A methionine in a loop of the target, a phosphohistidine phosphatase from Gammaproteobacteria, is the most distinctive residue at this site. Nearby runs a target strand carrying an arginine, and an 87-residue minibinder lies against both.

Target: MQRLVLFRHGVAQDPDAGVSDVARALTDKGRKKTDKAARGLASMLGSVDVLVSSPLLRALQTTDLLEEQLHAGVRLESDLLEPAGSPEALLEWVAGQDAELLVLVGHEPLLNLVAGLALTGKPCSMLAFKKAGACLLEFPGKAAPGTGLLRWHMTPAQVPRPRSTEAD

Starting binder: MKVTVFMDAPQEWVKFGSGEEGGLVLDPDGRLPVPMEILMAEIIENPDGSKTMRMAIVVDEASAEELAKFLEEKGIPFSVEPADEDQ

This is the structural model for those sequences.
């Protein structure tokens, strides 16, 4: 069984902010929301085998924040996670990993297309990924088109936080 | 105009079909509402071991009306709210 988390990078500088797309960085607000989402994600996940980032700065910075909360066995960077990447190539790469839980940090439209591929067997867009939002896909074996189960899909505000003693 | 439909359906009834653009297919009748977008989804395990898919989806009002009739017919809990503006 493989489990796959698709995590959209946090809020970054506007495309018109006078920087190249690859150099767009997370905003201060984006860092805060991403850190909150990362803490929530950590409370939901056990050990993470592989943490993978797109090479774009906003994804790398998002992945830094995730890594502070997650205990990942290995951290990688992959062009397969760039916005125009192939959903088929990405899912095939996941299937080839000797890993049970992977967290991938990437971009739209790719994240939607790979989720759709996993769920239906064809690339399609059905999820509202907010920045710093995520979904969890489960596969009965290695990842394959049309074999995924959507366990959850959440915005950063909906990611569970660690329970406090006051809530008890 | 678009609305958000919140529903709790049996997990085994919820499929994601490869219709024209991917879509929600509710078994056993195989009904496929017109295009929708999933805002939230979560599998919940019930006390008896069965599973519920709790979902929030955005659809146009006509699709929401058709979906509501189906959900009422099948006794699936749901509610409808105005869609929030994107942030």
């Amino acid at each position: 069984m493989q489990r796959l988390v698709l995590f959209r990078h946090g809020v970054a500088q506007d495309p018109d902010a006078g920087v190249s797309d690859v150099a767009r960085a997370l905003t201060d607000k984006g860092r805060k929301k991403t850190d909150k989402a990362a803490r929530g994600l950590a409370s939901m996940l056990g050990s993470v085998d592989v943490l993978v980032s797109s090479p774009l700065l906003r994804a790398l910075q998002t992945t830094d924040l995730l890594e502070e909360q997650l205990h990942a066995g290995v951290r990688l960077e992959s062009d397969l996670l760039e916005p125009a990447g192939s959903p088929e190539a990405l899912l095939e790469w996941v299937a080839g990993q000797d890993a049970e839980l992977l967290v991938l940090v990437g971009h739209e439209p790719l994240l939607n297309l790979v989720a759709g591929l996993a769920l239906t067997g064809k690339p399609c867009s059905m999820l509202a990924f907010k920045k710093a939002g995520a979904c969890l896909l489960e596969f009965p074996g290695k990842a394959a088109p049309g074999t995924g189960l959507l366990r959850w899909h959440m915005t950063p505000a909906q990611v569970p936080r660690p329970r406090s003693t006051e809530a008890d | 105009m678009k609305v958000t439909v919140f529903m709790d359906a049996p997990q085994e009834w919820v499929k994601f079909g490869s219709g024209e653009e991917g879509g929600l297919v509710l078994d056993p009748d195989g009904r496929l509402p017109v295009p929708m977008e999933i805002l939230m989804a979560e599998i919940i395990e019930n006390p008896d071991g069965s599973k519920t898919m709790r979902m929030a989806i955005v659809v146009d009002e006509a699709s929401a009306e058709e979906l509501a009739k189906f959900l009422e017919e099948k006794g699936i809990p749901f509610s409808v709210e105005p869609a929030d503006e994107d942030q």

All structures here are computed, and every statement about binding comes from a prediction of the interface, not a measurement. Residues numbered above 100 are the target's, and the rest are the binder's.

At the start, the binder's fourth strand makes backbone hydrogen bonds from I38 to target M126 and A128, from A41 to H153, and from I43 to R151. Binder F16 rests against L119, M126 and L150. Each mutant is built on the current lead, initially this design, and compared with it.

The first mutant changes K to R at position 51, on the fifth strand, where the lysine sits near the like charge of target R151. This is expected to enhance affinity, and it becomes the current lead. The arginine is still close to R151, but binder E45 now forms a salt bridge with that target residue. A local rearrangement may help, though the contacts do not establish the cause.

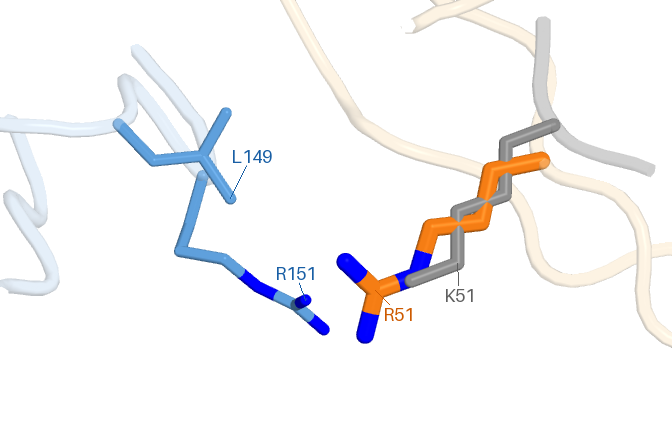
K to R at position 51 beside target L149 and R151, with the old side chain gray, the new one orange and target residues blue. Each close-up shows one of several predicted models, with close polar atoms joined by dashes; only those that persist from model to model count as bonds in the text.

Next come G to A at position 17, on the second strand, and E to R at position 37, on the fourth. The glycine grazes T120, and the glutamate lies against A128. The pair gives a better predicted binder and is carried forward. A17 lightly touches T120 and M126, R37 brushes N112, S125, M126 and L127, and binder S18 now packs against C124. A closer fit to the target loop is plausible, but neither mutation can be credited alone.

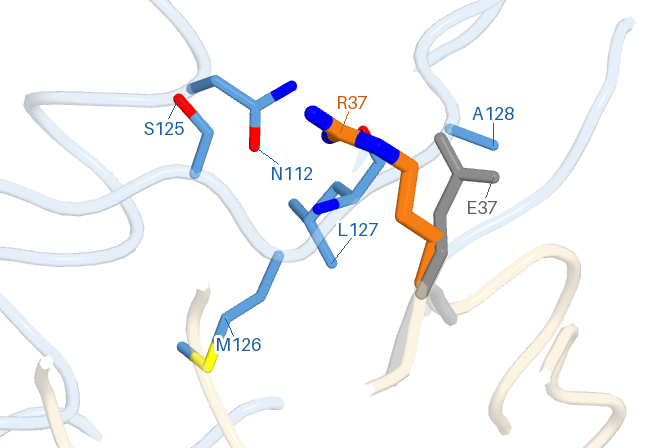
E to R at position 37, with target N112, S125, M126, L127 and A128.

F to A at position 16 is combined with M to L at position 53. The phenylalanine packs against L119 and M126, while the methionine, on the fifth strand, just reaches L150. The mutant is expected to be a much weaker binder and is dropped. A16 contacts only T120, L53 still skims L150, and binder S18 and M36 lose their packing on C124 and M126. Removing a large ring from a hydrophobic patch is the likelier cause, although it is not tested separately.

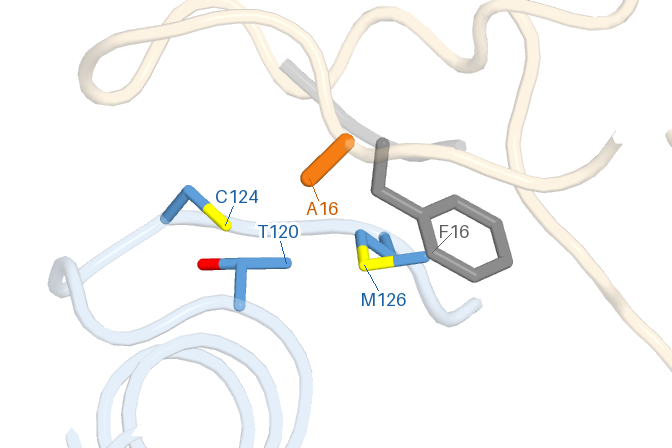
F to A at position 16, with the old binder laid onto the new pose and target T120, C124 and M126 drawn.

The following mutant has R to E at position 51, next to target R151, and E to A at position 73, a helix residue with no steady target contact. Predicted affinity is about the same, so the current lead stays. E51 forms a salt bridge with R151 while the one from E45 disappears, perhaps simply trading one partner for another.

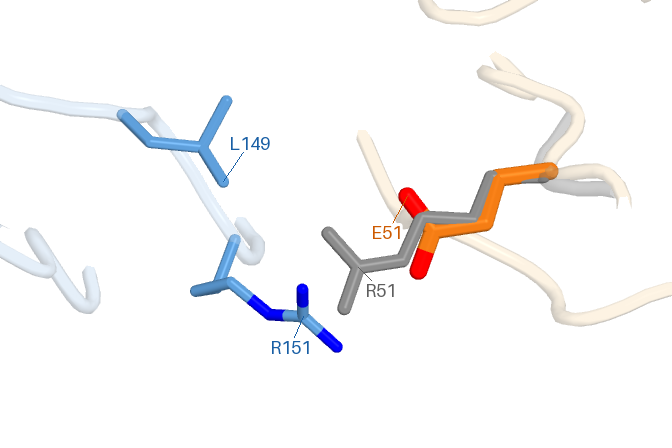
R to E at position 51, with target L149 and R151.

Two loop mutations follow, S to A at position 18 and E to P at position 21. The serine packs against K122 and C124, and the glutamate grazes S125. The result is expected to be a stronger binder and takes over as the current lead. Both positions keep the same contacts, and elsewhere binder D86 gains a backbone hydrogen bond to K130. Proline may stiffen the loop in a useful shape, but that is an inference from a double mutant.

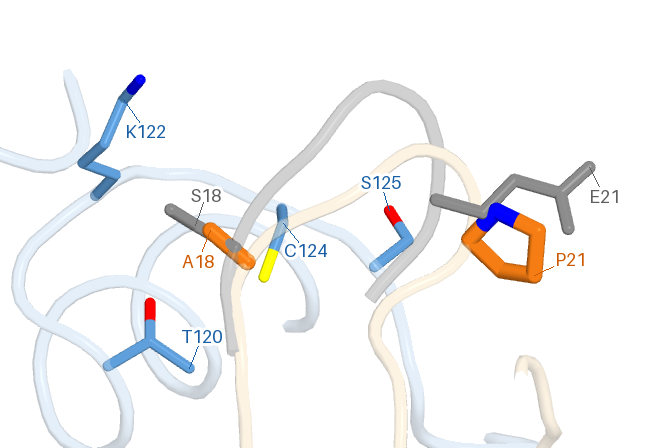
S to A at position 18 and E to P at position 21, with target T120, K122, C124 and S125.

A to S at position 17 alters a residue in light contact with T120 and M126. Expected affinity hardly moves, and the alanine stays. Serine also brushes C124, but either small side chain seems adequate here.

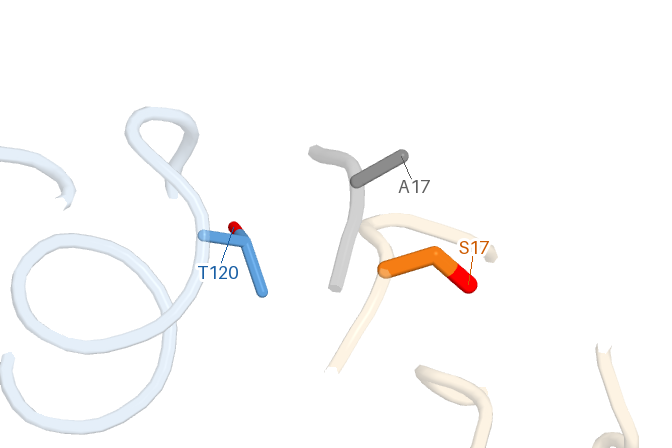
A to S at position 17, with target T120.

Then M to F at position 36 is paired with R to K at position 37. The loop methionine packs against target M126, and the arginine skims M126 and A128. This is a far poorer predicted binder and is set aside. K37 hydrogen bonds to S125, but F36 makes only slight contact with M126, I38 stops packing against it, and the D86 bond to K130 is lost. A rigid ring may fit around M126 less well than a flexible methionine, though the lysine could share the blame.

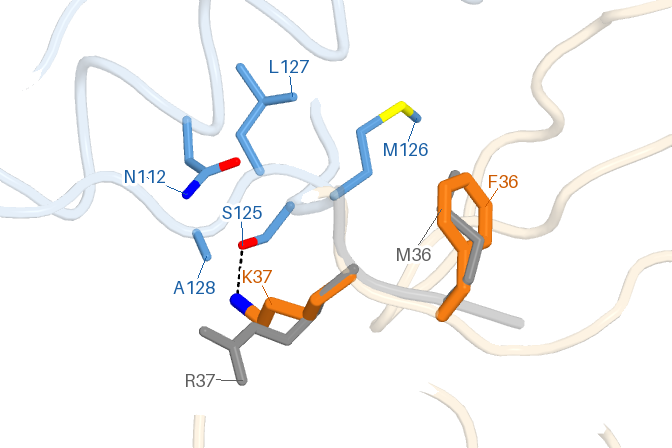
R to K at position 37 and M to F at position 36, with target N112, S125, M126, L127 and A128.

Another mutant takes A to S at position 18, which rests on K122 and C124, and D to S at position 60, which has no lasting target contact. The prediction is essentially unchanged, and neither is kept. S18 packs just as alanine does, hinting that the earlier gain owes more to P21 than to A18.

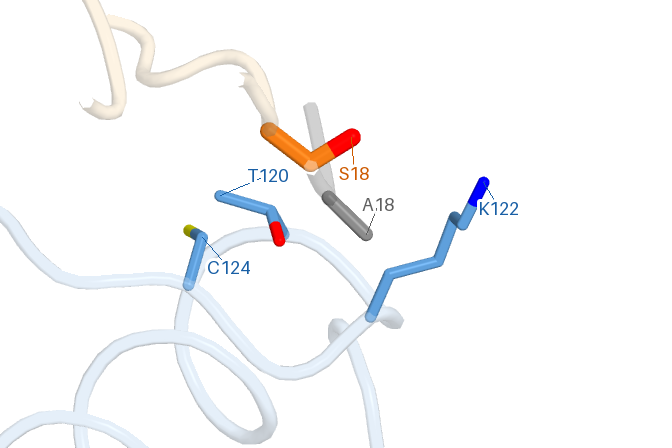
A to S at position 18, with target T120, K122 and C124.

M to Q at position 36 comes with I to Y at position 43. The methionine lies against M126, while the isoleucine packs on L149 and R151 and bonds to the R151 backbone. Together they are expected to reduce affinity sharply, so the current lead stands. Y43 keeps those contacts, but Q36 scarcely reaches M126. Binder R37 and L39 gain contacts along the target loop, while A18 leaves C124 and the E45 salt bridge breaks. Poorer hydrophobic cover for M126 and extra bulk at 43 could both contribute.

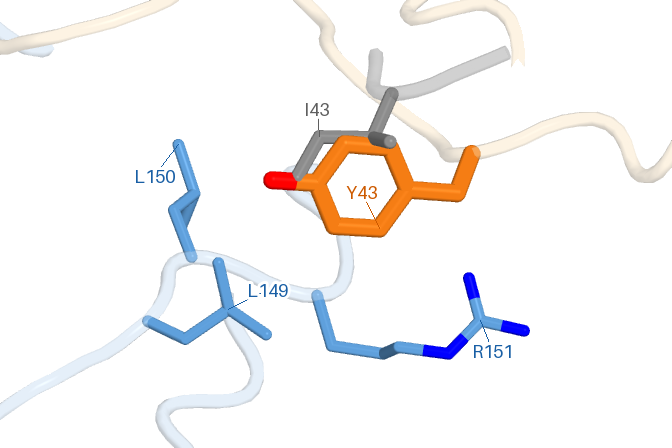
I to Y at position 43, with target L149, L150 and R151.

E to D at position 42 shortens a strand residue that lightly touches R151 and W152. The mutant is a comparable predicted binder and is not adopted. D42 forms a salt bridge with R151, which apparently adds little, perhaps because surface charges are already well solvated.

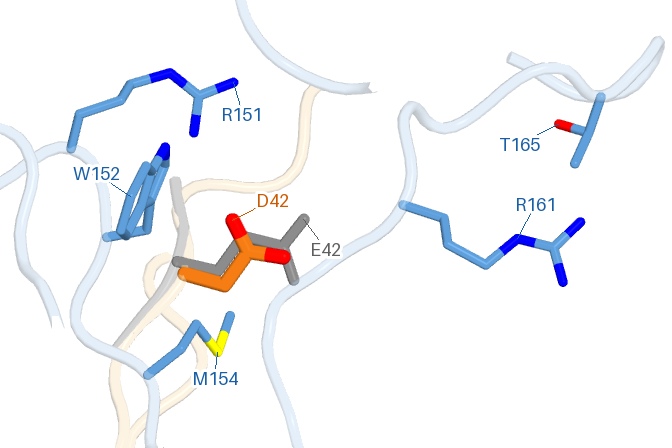
E to D at position 42, with target R151, W152, M154, R161 and T165.

Next are A to T at position 18 and I to H at position 38. The alanine sits on K122 and C124. The isoleucine packs against M126 and L127 and makes backbone hydrogen bonds with M126, A128 and H153. Expected affinity falls steeply, and the mutant is discarded. It cannot be placed reliably on the target, so its contacts are unknown. A polar ring may disrupt the hydrophobic fit at 38, but the branched threonine cannot be ruled out.

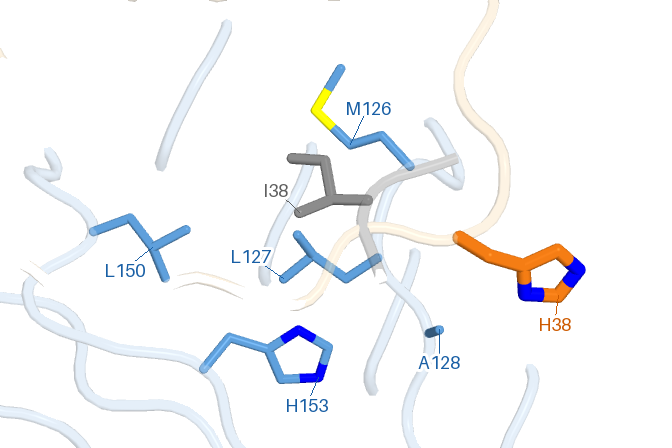
I to H at position 38, with target M126, L127, A128, L150 and H153.

M to I at position 40 and A to K at position 41 both fall on the fourth strand, where the methionine grazes H153 and the alanine pairs with its backbone. This mutant is expected to be a far weaker binder and is not kept. Again the predicted pose is too uncertain to read. A long, charged lysine may not fit where the strands meet, though the isoleucine could also matter.

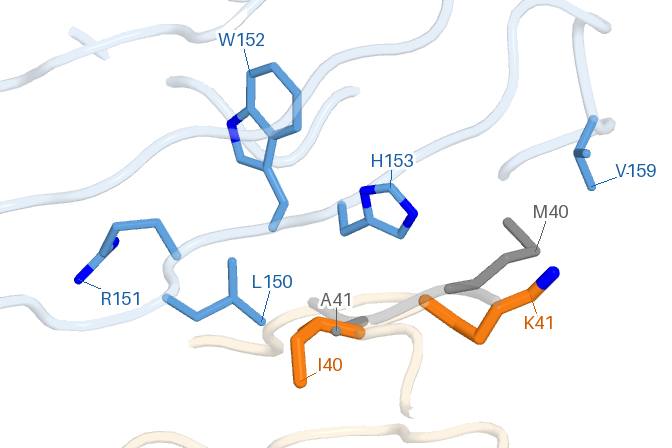
M to I at position 40 and A to K at position 41, with the mutant laid onto the earlier design's pose and target L150, R151, W152, H153 and V159 drawn.

I to W at position 43 is tried alone, replacing the side chain that packs on L149 and R151. It is a poorer predicted binder, so isoleucine stays. Tryptophan keeps those contacts, reaches E138 and hydrogen bonds to the L150 backbone, while binder E45 and R51 lose their interactions with R151. As with tyrosine, a large aromatic may fit awkwardly here despite touching plenty of the target.

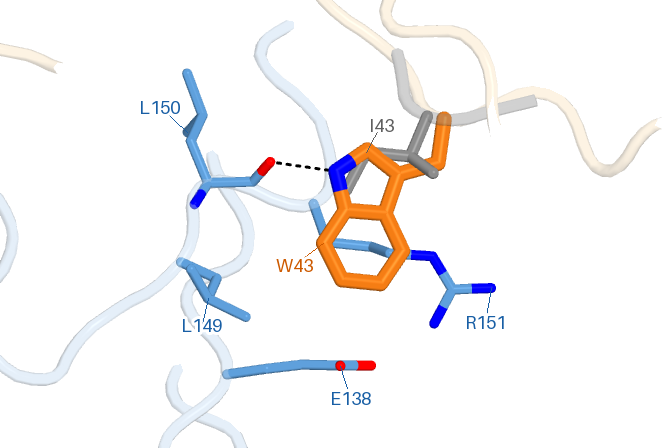
I to W at position 43, with target E138, L149, L150 and R151.

E to Q at position 45 and R to D at position 51 replace the salt-bridge partner of R151 and its like-charged neighbor. Affinity is expected to stay about level, and the current lead is retained. Neither new residue holds a steady target contact. The bridge seems dispensable, at least when the nearby positive charge goes too.

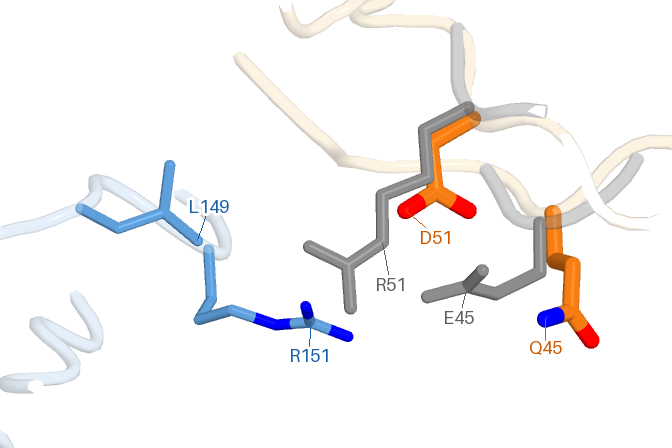
R to D at position 51 and E to Q at position 45, with target L149 and R151.

G to A at position 22 is joined by E to R at position 85, both in loops. The glycine bonds backbone to backbone with S125, and the glutamate has no stable target contact. There is little predicted difference, and neither is carried forward. A22 packs against M126 in place of the S125 bond, and I38 loses its bond to H153, so gains and losses may cancel.

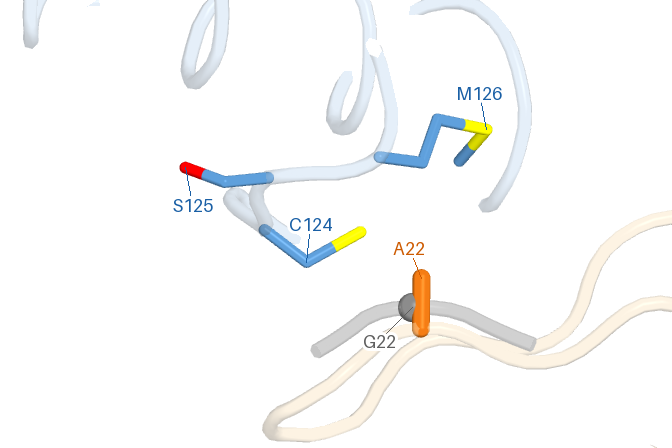
G to A at position 22, with target C124, S125 and M126.

The best design overall carries A17, A18, P21, R37 and R51. It is a far better predicted binder than the start, with a confidently modelled interface.

Final binder: MKVTVFMDAPQEWVKFAAGEPGGLVLDPDGRLPVPMRILMAEIIENPDGSRTMRMAIVVDEASAEELAKFLEEKGIPFSVEPADEDQ

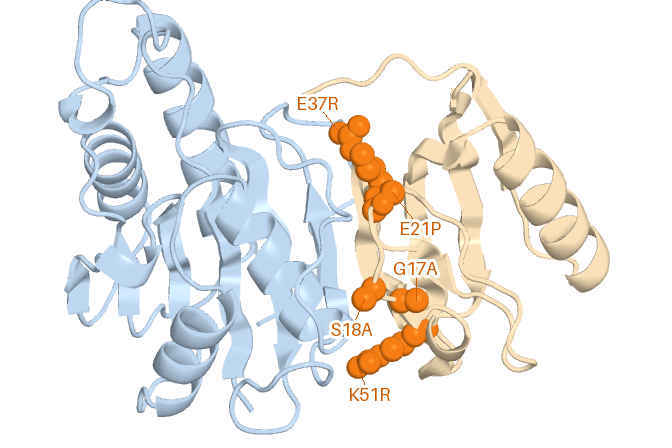
The whole final complex, with the target pale blue, the binder pale orange and side chains that differ from the start as orange spheres.

For this target, the predictions favor a binder strand whose backbone pairs with M126, A128, H153 and R151 through positions 38, 41 and 43. They favor hydrophobic cover around target M126, with an aromatic F16, a flexible M36 and an aliphatic I38, although the evidence for each comes from double mutants. Small residues suit 17, 18 and probably 41, isoleucine suits 43, and P21 and R37 are worth keeping as parts of favorable pairs. Arginine is preferred to lysine at 51, but added salt bridges to R151 bring no clear predicted benefit. Avoid large aromatics at 43, and be wary of shrinking 16, replacing the methionine at 36, or putting polar or charged side chains at 38 and 41.